The target was DarP, a dual-action ribosomal maturation protein from Gammaproteobacteria. Its site was a helical surface where basic and acidic side chains surrounded hydrophobic and aromatic patches.

The target sequence: MPDANDNNSPDPEQDLAPSKSAVKRQMLALQRLGESLLELNDKQLTQIPITDEQLLLALRETRQIRSNSARKRHLQLIGKLMRHIDPQPIERAIAAIHQGKQTNVDALHHLERLREDILAAGISGVELATARWPEADRQQLRQLVLQHQREIQRGKPPAASRKLFRYLRELQDFYGDAD

The starting design, a helical minibinder of 76 residues: DRVDYERAFEELRAEYERLLAEGLSGTDRLRALQKRVFPYAVRFKDNIESATPGDKENYGRLVVLFFLIKRELKRR

All the structures and binding effects that follow came from computation, with no measurement behind them. Each round applied substitutions to the baseline, the best binder up to that point. Substitutions always refer to binder positions.

Round one was E17Y/D46M. In the binder's first helix, E17 lay against the target's R25, Q26 and A29, while D46, in the second, formed a salt bridge with the target's R166. Predicted affinity rose, and this became the baseline. Tyrosine kept the same neighbors, methionine spread across the target's K163, R166 and Y167, and the binder's E49 took over the salt bridge. Covering the greasy stems of basic residues while still pairing the charge may have helped, although neither substitution was tested alone.

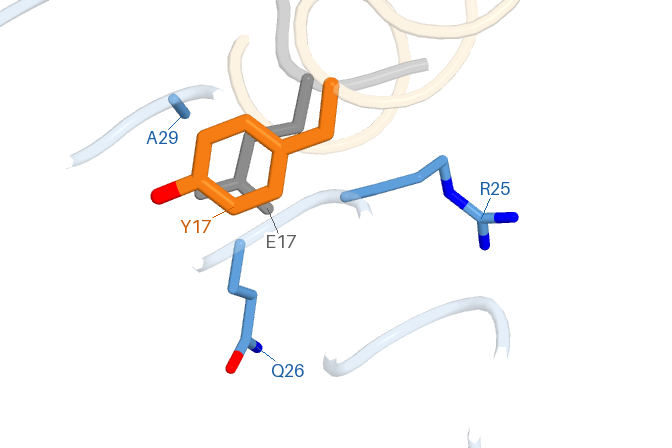
E17Y beside the target's R25, Q26 and A29, with the old side chain in gray, the new one in orange and target residues in blue. Here and below, any dashes link polar atoms that lie close in one sampled model; the discussion ignores those that don't recur across predictions.

Next came R18F/E57R. R18 rested on the target's R25, and E57, in the third helix, paired with the target's R92. The combination was predicted to be neutral, so the baseline stayed. Phenylalanine still met R25, whereas the new arginine found no lasting partner. The R92 salt bridge therefore seemed dispensable, unless the phenylalanine made up for it.

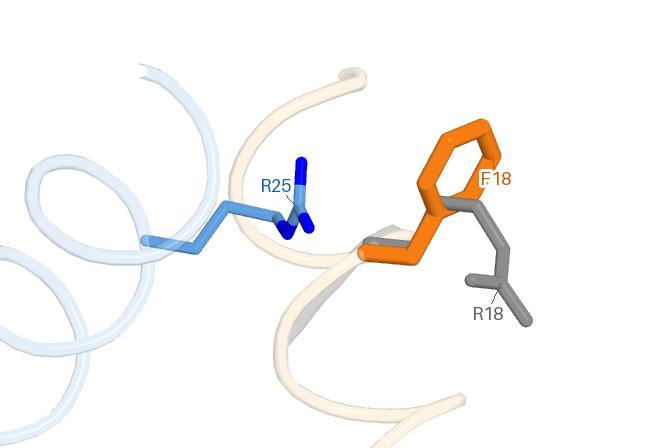
R18F beside the target's R25.

Round three, F38N/F67S, changed two aromatic residues. F38, in the second helix, nestled among the target's Y167, E170, L171, F174 and Y175, and F67, in the third, touched its S36 and H98. Computed binding went down sharply, and the variant could not be placed reliably on the target. Small polar side chains probably left too much of this surface uncovered.

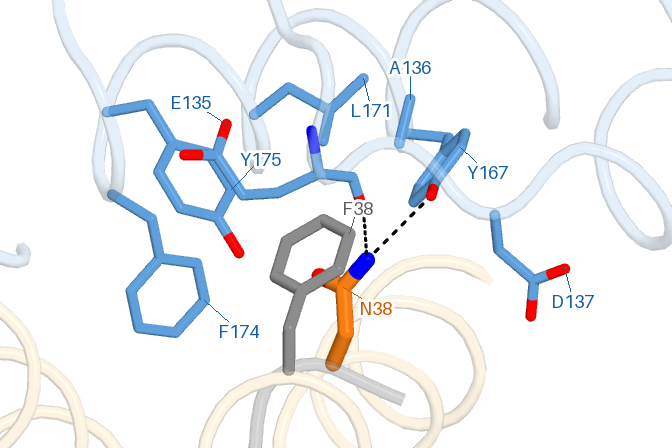
F38N with the target's E135, A136, D137, Y167, L171, F174 and Y175.

In L20Y/L68F, the binder's L20 had sat against the target's L28, A29 and R32, and its L68 against L33. The pair was predicted to be strongly deleterious. No trustworthy complex emerged, so the new contacts were unknown, but rigid rings may have been too bulky where leucine had fitted.

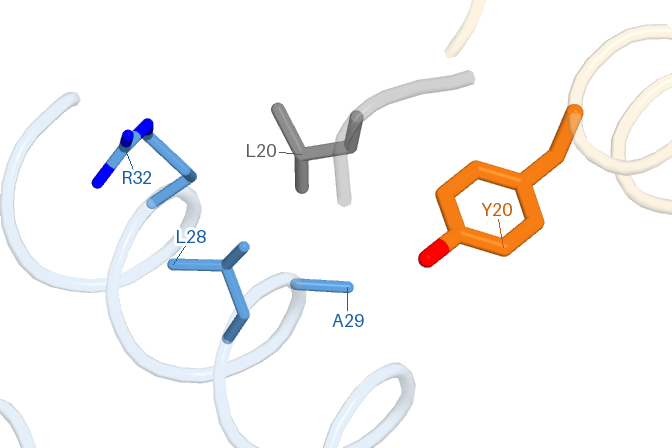
L20Y with the target's L28, A29 and R32.

Round five tried M46R/V64S. M46 covered the target's K163, R166 and Y167, and V64, in the third helix, met its E91, I94 and A95. Predicted affinity fell steeply, leaving the binding arrangement uncertain. Arginine would have brought positive charge to an already basic patch, and serine would have removed the methyl groups facing I94. Either could have been responsible.

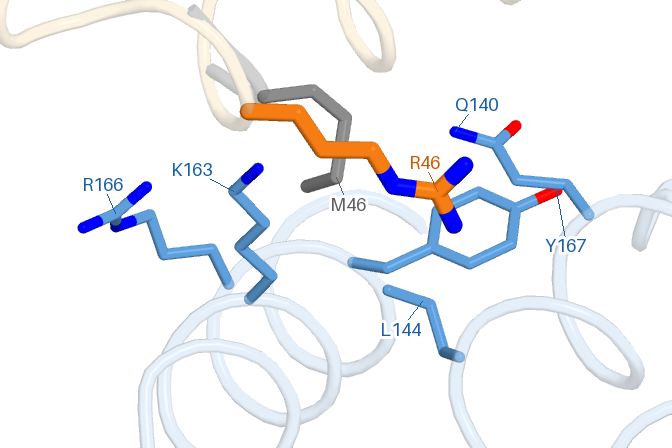
M46R with the target's Q140, L144, K163, R166 and Y167.

Then came K35L/L68Q. The binder's K35 only grazed the target's Y175, while L68 leaned on its L33. These substitutions were predicted to diminish binding greatly, and the modelled placement was unreliable. Together with round four, this suggested that position 68 needed both the shape and the hydrophobicity of leucine, though a second substitution clouded each comparison.

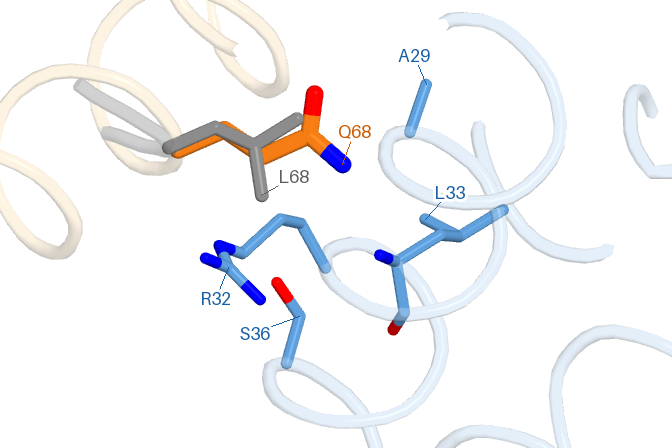
L68Q with the target's A29, R32, L33 and S36.

Round seven was Y17E/G60A. Y17 lay along the target's R25, Q26 and A29, and G60, within the third helix, was just within reach of its A95 and Q99. Computed binding went up, and both substitutions were carried forward. The restored glutamate kept the same contacts, alanine brushed the target's R92 and A95, and the binder's Y59 gained a hydrogen bond to Q99. Alanine may have steadied the helix, and glutamate may have suited the basic neighborhood. Evidently, the tyrosine from round one was not essential.

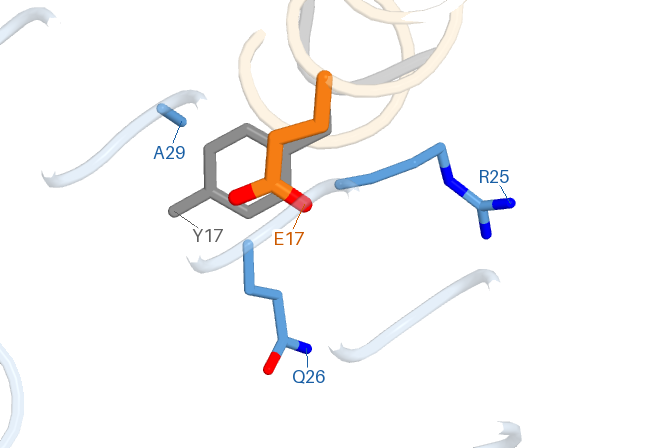
Y17E beside the target's R25, Q26 and A29.

With K45R/E57G, the residues replaced were K45, which lay against the target's E170 and hydrogen-bonded to R166 through a backbone contact, and E57, the partner of the target's R92. Predicted affinity dropped a long way, with no dependable structure to inspect. Since round two had tolerated losing the R92 salt bridge, a helix loosened by glycine or a poor fit of arginine at 45 seemed more likely.

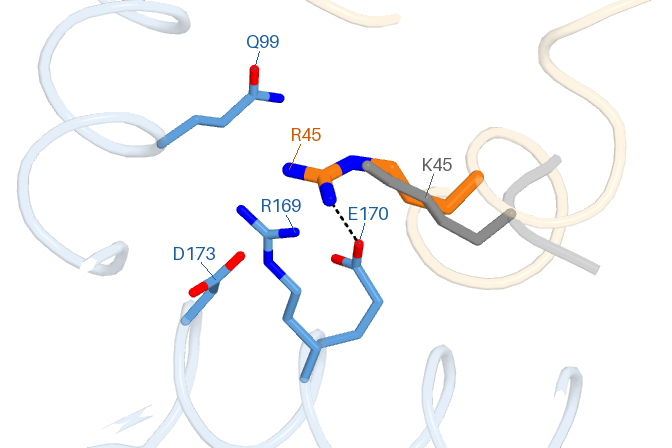
K45R with the target's Q99, R169, E170 and D173.

Round nine introduced A21E/V64T. A21, in the first helix, touched the target's R25, and V64 contacted its E91, I94 and A95. The pair was predicted to boost binding and became the baseline. Glutamate added a salt bridge to R25. Threonine stayed against E91 and I94 while hydrogen-bonding to the target backbone at E91 and A95. Unlike the serine tried earlier, it offered a hydroxyl while keeping valine's branched shape, which plausibly mattered, although the new salt bridge could also explain the gain.

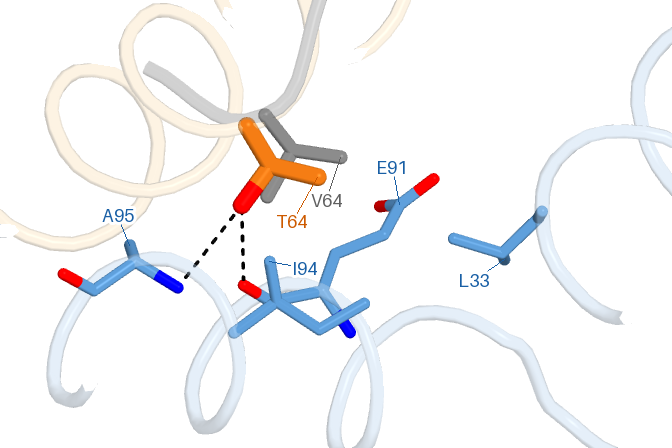
V64T with the target's L33, E91, I94 and A95.

E21L/E49Q followed, replacing the glutamate paired with the target's R25 and the loop glutamate paired with its R166. The result was predicted to be deleterious. Leucine lay against the target's K24 and R25, but glutamine made no persistent contact, and the binder's I48 left R166. Nonpolar contact apparently did not compensate for the lost charge pairing.

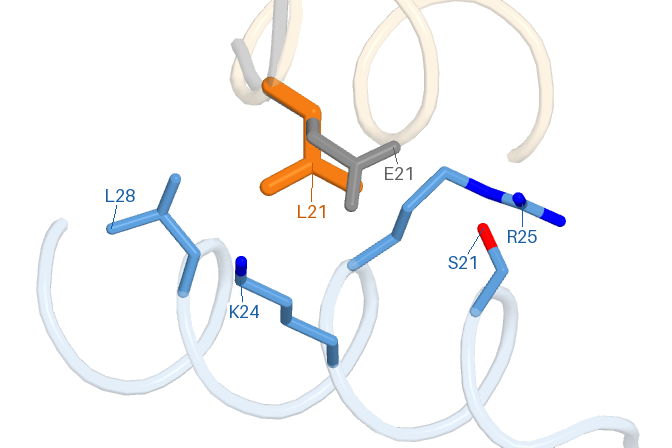
E21L with the target's S21, K24, R25 and L28.

Round eleven, Y59S/R71Q, concerned the third helix. Y59 hydrogen-bonded to the target's Q99 and E170, and R71 reached over its S36 to form salt bridges with E35 and E39. Computed binding went down. Serine lost touch with the target, and glutamine retained only S36. The shorter, uncharged side chains presumably could not replace those long polar connections.

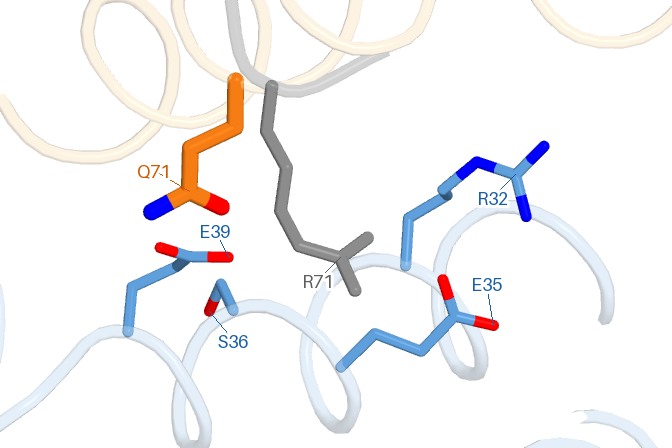
R71Q with the target's R32, E35, S36 and E39.

The next pair was E17S/R61Q. E17 spanned the target's R25, Q26 and A29, while R61, in the third helix, touched its Q88 and paired with E91. Predicted affinity fell markedly. Serine reached only R25, and glutamine merely skimmed Q88 and E91. Both glutamate and tyrosine had covered the wider patch at 17, so length may have mattered there, alongside the lost charge at 61.

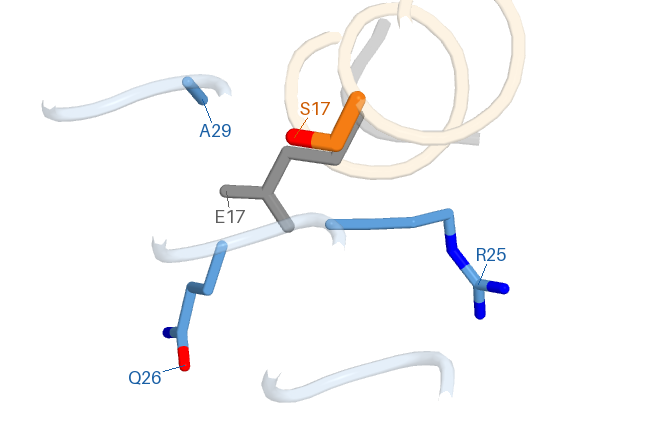
E17S beside the target's R25, Q26 and A29.

Round thirteen combined R61N/E72D. R61 again started from its salt bridge with the target's E91, and E72, further along that helix, from one with its R32. This was predicted to diminish binding severely. The binder adopted a different placement, with asparagine against the target's M27 and aspartate faintly contacting P18. The shortened side chains may have been unable to hold the original alignment, even with the negative charge at 72 preserved.

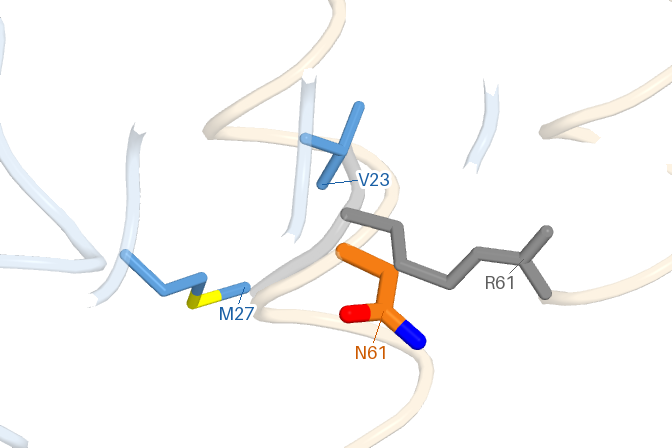
R61N near the target's V23 and M27, with the two binders superimposed.

In A41R/E57D, the small A41 of the second helix had faced the target's F174, and E57 had touched its Q88 and paired with R92. Computed binding went down substantially. Yet aspartate kept the R92 salt bridge, and arginine formed another with the target's E170. Meanwhile, the binder's K45, M46 and I48 lost contacts around R166 and Y167, hinting that the bulky arginine had displaced its neighbors.

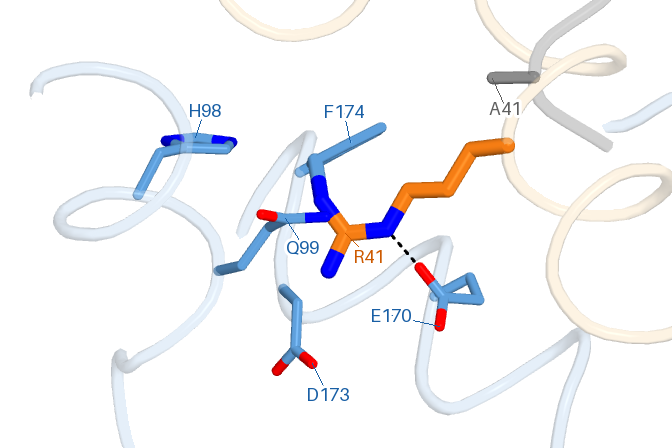
A41R with the target's H98, Q99, E170, D173 and F174.

Round fifteen was F38W/F67Q, with F38 in the patch around the target's Y167, L171 and F174, and F67 against its H98. The pair was predicted to be highly deleterious. Tryptophan kept most of the old neighbors and glutamine still met H98, but the binder's K45, M46 and I48 all withdrew from the target's R166. The larger ring may have shifted the second helix, or glutamine may have been a poor stand-in for an aromatic face.

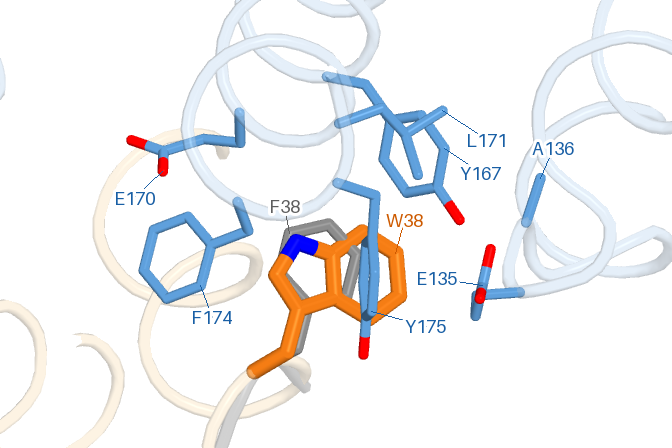
F38W with the target's E135, A136, Y167, E170, L171, F174 and Y175.

R13E/Y16F altered the first helix, where R13 had no regular target partner and Y16 lightly touched the target's A29 and R32. Predicted affinity fell. Glutamate reached A29, phenylalanine lost contact, and the binder's E17 slipped away from the target's Q26. These small differences did not clearly explain the decline.

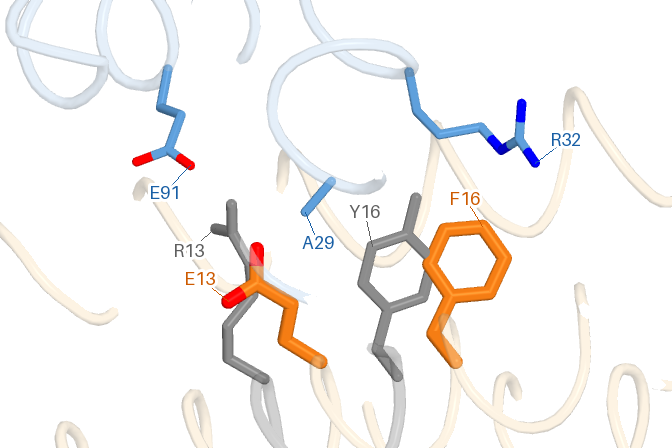
R13E/Y16F with the target's A29, R32 and E91.

Round seventeen, A41M/F67W, enlarged the binder residues facing the target's F174 and H98, respectively. It was predicted to diminish binding. Methionine stayed on F174, and tryptophan hydrogen-bonded to H98 while extending to the target's S36 and I94. However, the binder's F38 lost Y167, and its K45 and M46 lost R166. Extra bulk seemed to buy local contact at the expense of the fit elsewhere.

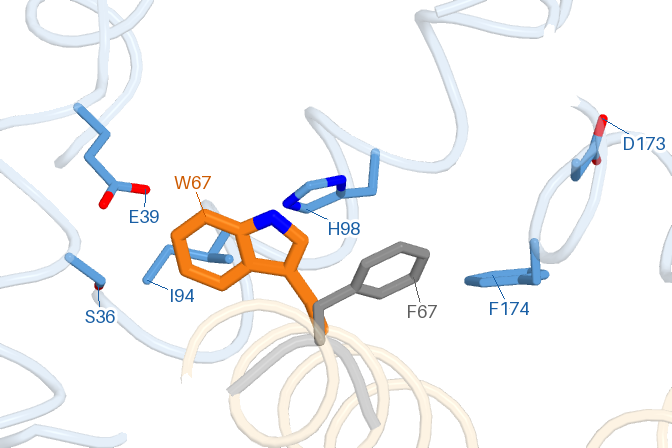
F67W with the target's S36, E39, I94, H98, D173 and F174.

Round eighteen tested M46Y/F67E. M46 lay across the target's K163, R166 and Y167, and F67 against its H98. Computed binding went down heavily. Tyrosine moved to the target's E170 and hydrogen-bonded to D173, while glutamate hydrogen-bonded to H98. Those bonds probably could not repay the loss of methionine's flexible fit and phenylalanine's nonpolar ring.

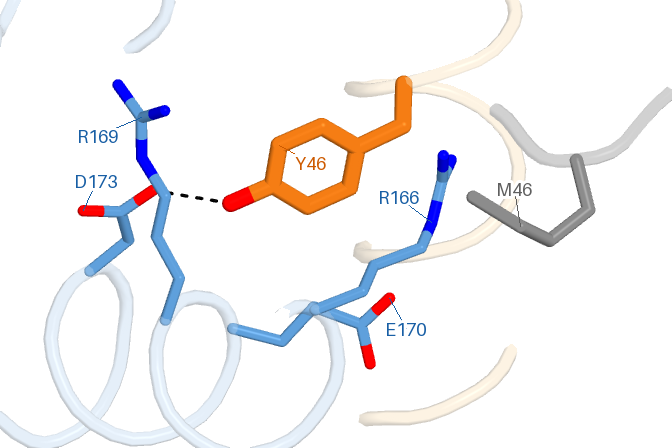
M46Y with the target's R166, R169, E170 and D173, with the two binders superimposed.

The best design overall was the baseline from round nine: DRVDYERAFEELRAEYERLLEEGLSGTDRLRALQKRVFPYAVRFKMNIESATPGDKENYARLVTLFFLIKRELKRR

It differed from the start by A21E/D46M/G60A/V64T, position 17 having returned to glutamate. Its predicted affinity was far higher, and its interface was modelled with confidence.

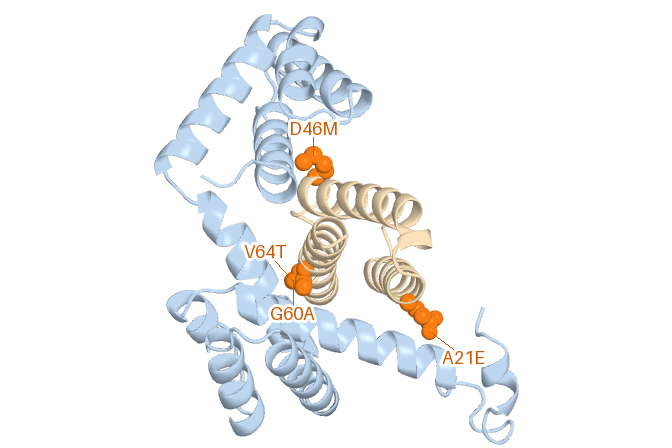
The whole final complex, with the target in pale blue, the binder in pale orange and side chains that differ from the start as orange spheres.

What, then, did this target want? Because substitutions came in pairs, preferences at single positions remained inferences. The predictions favored closely fitted hydrophobic residues on the binder: F38 in the target's Y167, L171 and F174 patch, F67 against H98, and L20 and L68 against L28 and L33. They also favored flexible M46 across K163, R166 and Y167, small alanines at 41 and 60, and branched T64 beside I94, with its hydroxyl facing the target backbone.

Around these, the predictions favored long, complementary polar side chains. The binder's E17 and E21 faced the target's R25, E49 faced R166, and E72 faced R32. Its R61 met the target's E91, R71 met E35 and E39, and Y59 linked Q99 and E170.

The changes to avoid, by the same predictions, were making the hydrophobic anchors polar or larger, shortening or neutralizing most of those charged partners, and putting glycine into the third helix. Added contacts were no advantage in the models when they came with a loosened grip on the target's R166 and Y167.